User: Which surface does this minibinder cover on its target, a PAS domain-containing protein from Minwuia?

Target: MSLEVYRDPSDRDLKDPRLLRLRRYWHGLRQDGRLPSRDQVDPADLVPVLPVMFLIDVLAPGGYRYRLVGTDVVAGMGYDMTGQLVSRAYAGPDWNEVRKDYEFVIQDRRPCLTVNDVVLKPARLRKVYRRLLLPLASDGENVDVLMGAVVFVL

Starting binder: MSKKEEFRQIVQKILIPHFGEKATDRFIDLGLKNLTDEEIEKAIQEYKKGELTAGKVLALLENK

A model of the two together, with the target as the first chain:
């Protein structure tokens, strides 16, 4: 379940310096209100964030697929989900809540920070995390990649 | 081909789809000099087994 939801979070809402750095990096890439594209993202600029970072493809029929998953994310999730649908990481009820945050970021083209308390599959472990989602668009408008970071609390 | 050249080609195949050629080559140049021959060989073997992901490559190269 989503314990806290921050639509367009402030710097203070982010709390963790890696989330703050990623949000500020994303914001600095925007021009004239247009969303950044994935090809503007340079990993050399994000070294301290890379372990907690992920990239997700937004697929045409509304699916979401992990394309890049940092090693600390893999450790926190309990397996390497690279290449899998995001929905496979959650129990069905938890996915119903999490999906709404993805839909907001895509539809409203704005960042979303959440604190989630979920059961993660396949380990079936309860995890609490802070997750930042940021929209990317190759055409500056239609979100086709989500860039994010996740910090596990539990 | 040398193991370093083989490794560079592997990293290019994995990372270019995410970041493009220029950013990928820059990142390789920053990280490759800090890798031992043993680390390079391990990564090549992981790739051959289909176990080397983009996230693992980033972790390997970020250690300057």

Advisor: It covers a hydrophobic patch with a charged rim. Binder Phe19, Phe27 and Leu58 sit on the patch, around target Pro43, Leu50 and Leu68. At the rim, binder Arg26 forms salt bridges with target Asp42 and Asp45. The structures and outcomes here are all predictions, with no measurements behind them.

User: Does swapping binder Glu62 to Arg enhance binding?

Advisor: Yes, it is predicted to. This loop glutamate only grazes target Val47, Leu50 and Pro51, whereas the longer arginine lies against them and hydrogen-bonds to the Val47 backbone. Binder Ala59 also meets target Thr71. The variant becomes the incumbent, the best design so far and the base for further swaps.

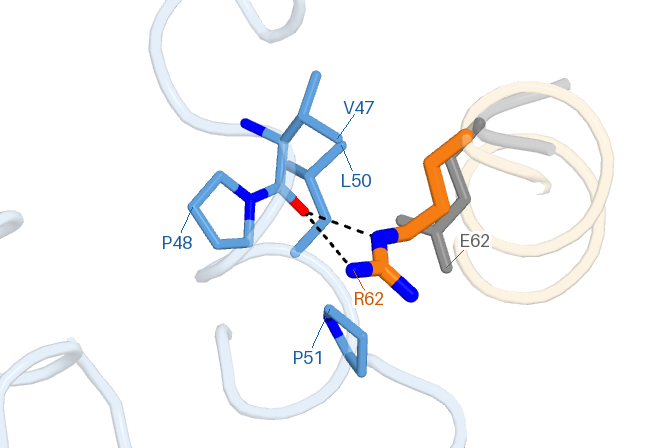
Binder Glu62 (gray) to Arg (orange), with target Val47, Leu50 and Pro51 in blue. Each close-up shows one of several predicted models, with close polar atoms joined by dashes; only those that persist from model to model count as bonds in the text.

User: Does binder Leu58 to Val help or hurt?

Advisor: It hurts predicted binding badly. From helix 4, leucine spans target Pro43, Leu50 and Leu68. Valine keeps only Leu50, probably being too short to bridge the patch.

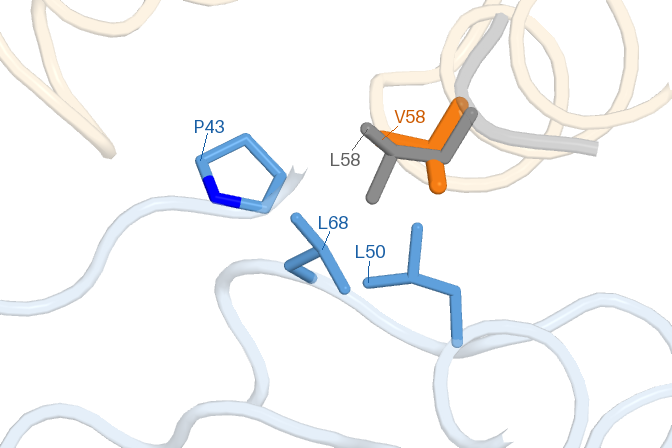
Binder Leu58 to Val, beside target Pro43, Leu50 and Leu68.

User: Is binder Phe27 to Leu likely to be harmful?

Advisor: Yes, likely harmful. At this helix 2 position, leucine still touches target Pro43 and Ala44 but misses Leu50, suggesting that the ring's reach matters.

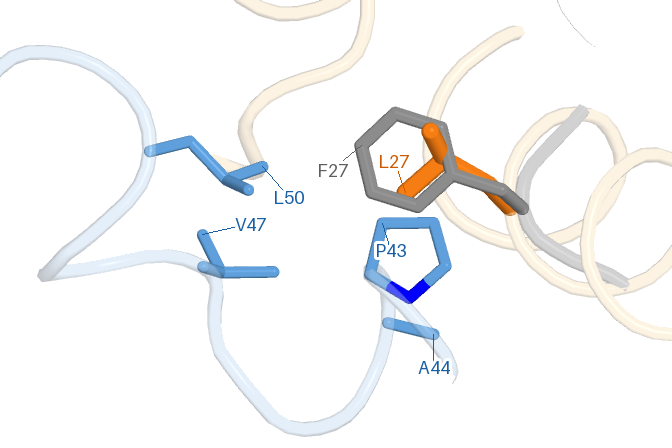
Binder Phe27 to Leu, beside target Pro43, Ala44 and Leu50.

User: Does binder Ala54 to Val enhance binding?

Advisor: No, it reduces modelled binding. Either helix 4 side chain rests on target Leu68, but binder His18 now loses touch with that leucine. The added bulk may disturb neighbouring packing.

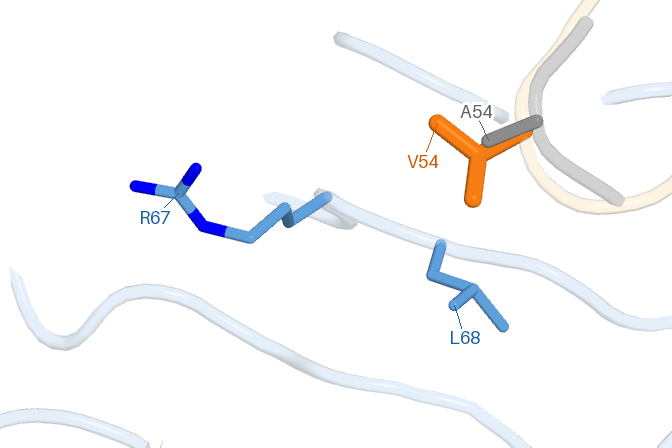
Binder Ala54 to Val, near target Arg67 and Leu68.

User: Does a step combining binder Asp29 to Glu and Val57 to Ile help or hurt?

Advisor: Neither, by prediction, so the incumbent stays. These conservative swaps, in helices 2 and 4 respectively, have no lasting target contact before or after.

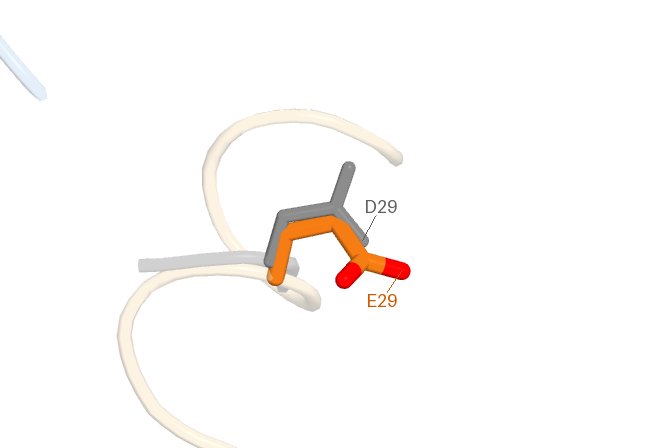
Binder Asp29 to Glu, with no target residue close enough to draw.

User: Is binder Phe19 to Met likely to be harmful?

Advisor: Yes, the expected harm is large. The helix 1 ring nestles against target Val41, Pro43 and Leu68, and with methionine the binder cannot be placed reliably. A flexible chain may be a poor substitute for a flat, rigid ring.

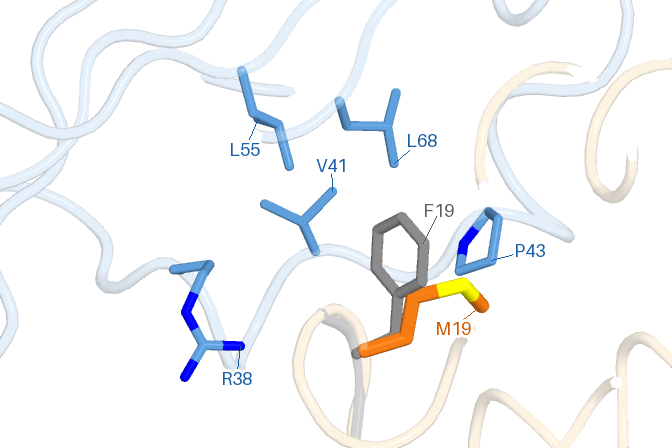
Binder Phe19 to Met, overlaid on the earlier pose near target Val41, Pro43 and Leu68.

User: Does binder Phe19 to Tyr enhance binding?

Advisor: No, predicted binding falls sharply, again with no trustworthy placement. Tyrosine keeps the ring but adds a hydroxyl, which may be too bulky or too polar beside target Val41, Pro43 and Leu68.

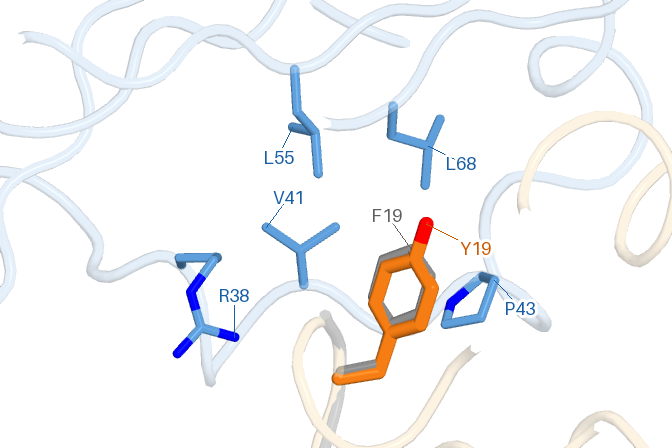
Binder Phe19 to Tyr, overlaid on the earlier pose near target Val41, Pro43 and Leu68.

User: Do binder Glu39 to Gln and Leu58 to Ala together help or hurt?

Advisor: They hurt greatly in the prediction, leaving the binder's position uncertain. Glu39, in helix 3, has no stable target contact, so losing leucine's hold on the patch is the likelier cause. That fits the valine result, though this step does not separate the swaps.

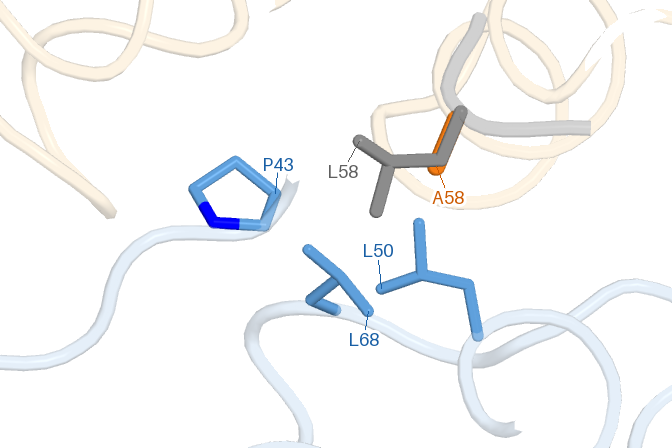
Binder Leu58 to Ala, beside target Pro43, Leu50 and Leu68.

User: Is binder Leu58 to Ile likely to be harmful?

Advisor: Yes, it is expected to weaken binding. Isoleucine retains target Leu50 and Leu68 but misses Pro43, and binder Ala59 parts from target Thr71. Since the isomers match in size, where the chain branches appears to matter.

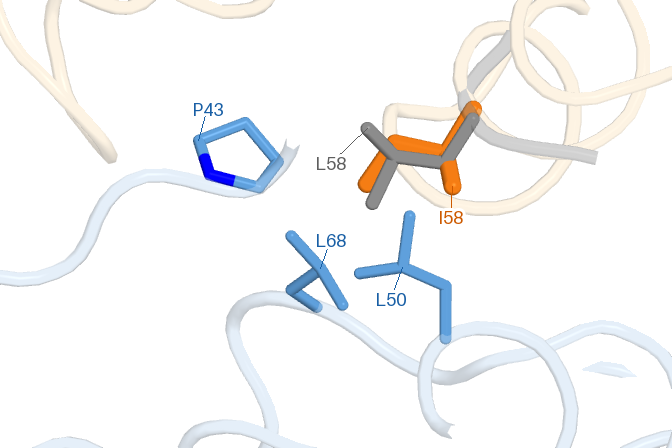
Binder Leu58 to Ile, beside target Pro43, Leu50 and Leu68.

User: Does binder Phe27 to Trp enhance binding?

Advisor: No, it reduces computed binding. Tryptophan keeps phenylalanine's contacts and adds target Val47, while binder Thr53 meets target Thr82. However, binder Leu58 loses target Leu50, and binder Ala59 loses target Thr71. The larger ring may gain its ground by displacing helix 4.

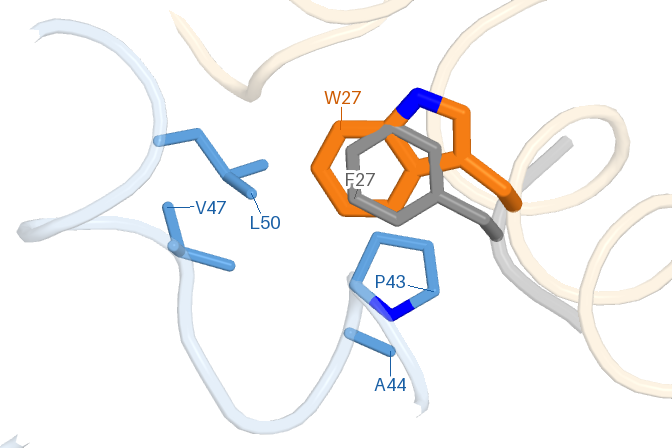
Binder Phe27 to Trp, beside target Pro43, Ala44, Val47 and Leu50.

User: Does binder Ala23 to Val help or hurt?

Advisor: It is predicted to hurt severely. Alanine, in helix 2, sits against target Asp42, and valine reaches Pro43 as well. But binder Arg26 loses its salt bridge to target Asp45 and its contact with Ala44, as though valine wedges the helix away.

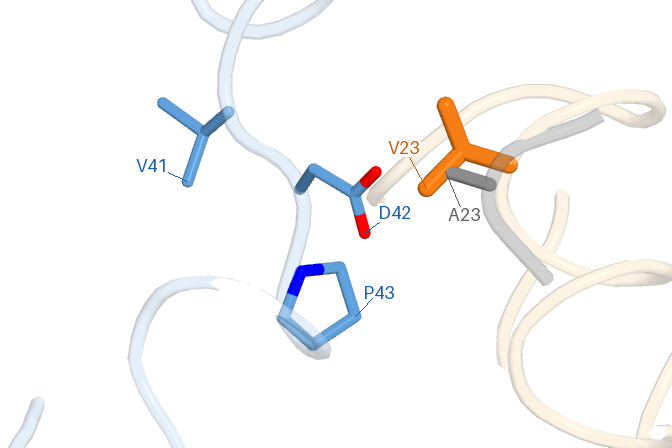
Binder Ala23 to Val, near target Val41, Asp42 and Pro43.

User: Is binder Phe27 to Ala with Leu58 to Met likely to be harmful?

Advisor: Yes, likely very harmful, and no convincing complex emerges. Both original side chains cover target Pro43 and Leu50, so the pair of swaps probably undoes the central packing. Neither can be blamed alone.

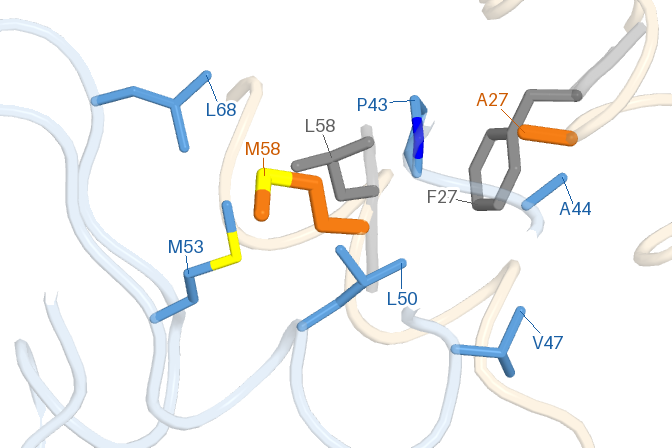
Binder Phe27 to Ala and Leu58 to Met, around target Pro43, Leu50 and Leu68.

User: Does binder Arg62 to Lys enhance binding?

Advisor: No, predicted binding is essentially unaltered, and arginine stays. Lysine touches target Val47 and Pro51 but gives up Leu50 and the backbone hydrogen bond. A long, positive side chain may matter more than that bond.

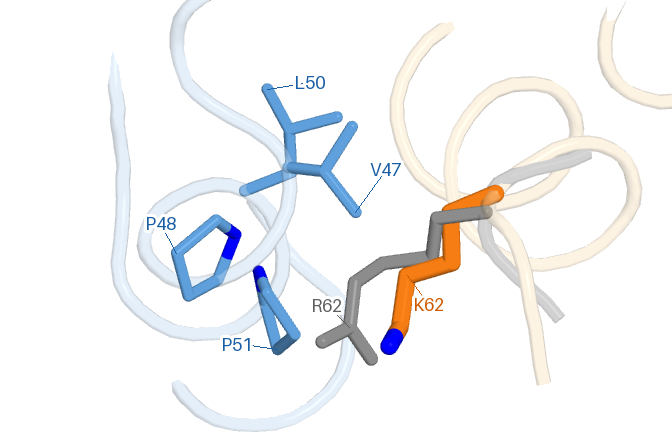
Binder Arg62 to Lys, near target Val47, Leu50 and Pro51.

User: Does binder Gln12 to Arg help or hurt?

Advisor: It helps predicted binding, so Arg12 joins Arg62 in the incumbent. Neither side chain at this helix 1 position engages the target consistently, so the contacts do not explain the gain.

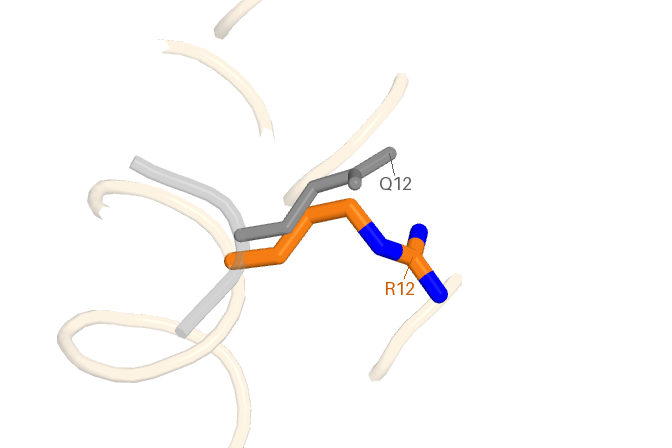
Binder Gln12 to Arg, with no target residue close enough to draw.

User: Is binder Gly31 to Leu with Gly55 to Ala likely to be harmful?

Advisor: No, likely beneficial, and both enter the incumbent. Position 31, in helix 2, has no persistent target contact either way. In helix 4, Gly55 only brushes target Leu68, Val69 and Thr71, while alanine settles on Gly70. Binder Arg26, Leu30 and Leu61 gain packing against target Asp42, Ala44 and Val47, respectively, although binder His18 loses target Arg67 and Leu68, and binder Phe19 loses target Val41. Replacing glycines may steady both helices, but the credit cannot be divided.

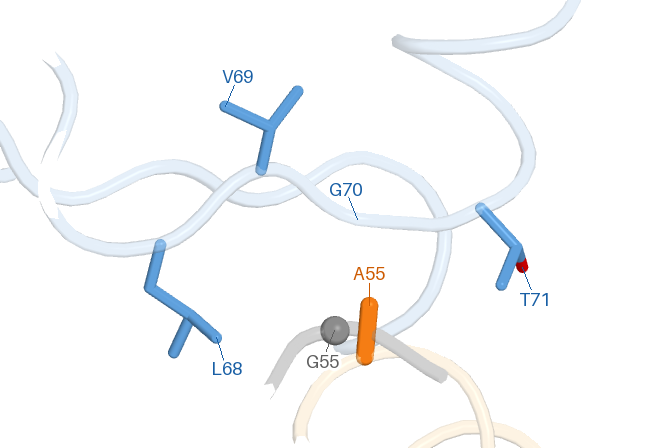
Binder Gly55 to Ala, near target Leu68, Val69, Gly70 and Thr71.

User: Does binder Leu30 to Val with Ala59 to Gly enhance binding?

Advisor: No, it reduces expected binding. In helix 2, valine scarcely reaches target Ala44, where leucine rests. In helix 4, glycine gives up alanine's contact with target Thr71, and binder Arg62 loses a hydrogen bond that the incumbent makes to that threonine. Either truncation could be responsible.

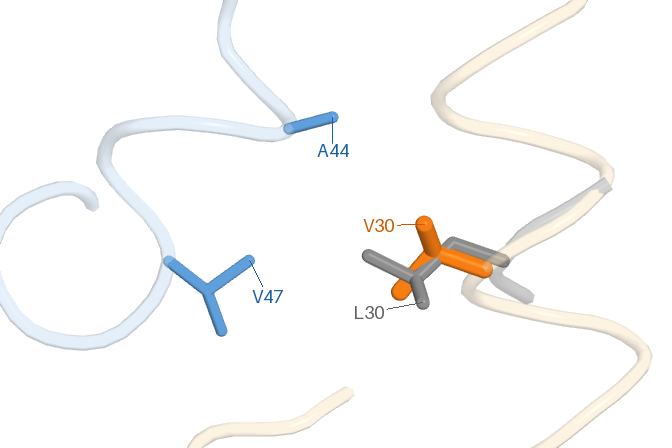
Binder Leu30 to Val, near target Ala44 and Val47.

User: Which design is best overall?

Advisor: The incumbent carrying Glu62 to Arg, Gln12 to Arg, Gly31 to Leu and Gly55 to Ala. It is predicted to bind far better than the start, with a confidently modelled interface.

Final binder: MSKKEEFRQIVRKILIPHFGEKATDRFIDLLLKNLTDEEIEKAIQEYKKGELTAAKVLALLRNK

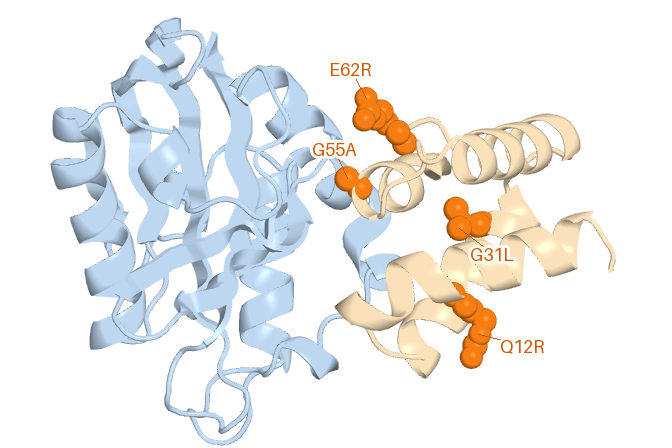
The final complex, with the target pale blue, the binder pale orange and the changed side chains as orange spheres.

User: What does this target want from a binder?

Advisor: The predictions favor closely fitted hydrophobic side chains at the centre: binder Phe19 on target Pro43 and Leu68, binder Phe27 on target Pro43, Ala44 and Leu50, and binder Leu58 bridging the patch. Every replacement tried there fares worse, whether smaller, larger or differently branched.

Around that centre, they favor alanine at binder positions 23 and 54, where valine is best avoided, and keeping Leu30 with Ala59. Binder Leu31 and Ala55 are preferred as a pair over glycines, and Arg12 helps for unclear reasons.

At the rim, they favor long, positive side chains. Binder Arg26 pairs with target Asp42 and Asp45, and binder Arg62 ends up against target Pro51, Thr71 and Asp72. Lysine does about as well at position 62, whereas glutamate is best avoided.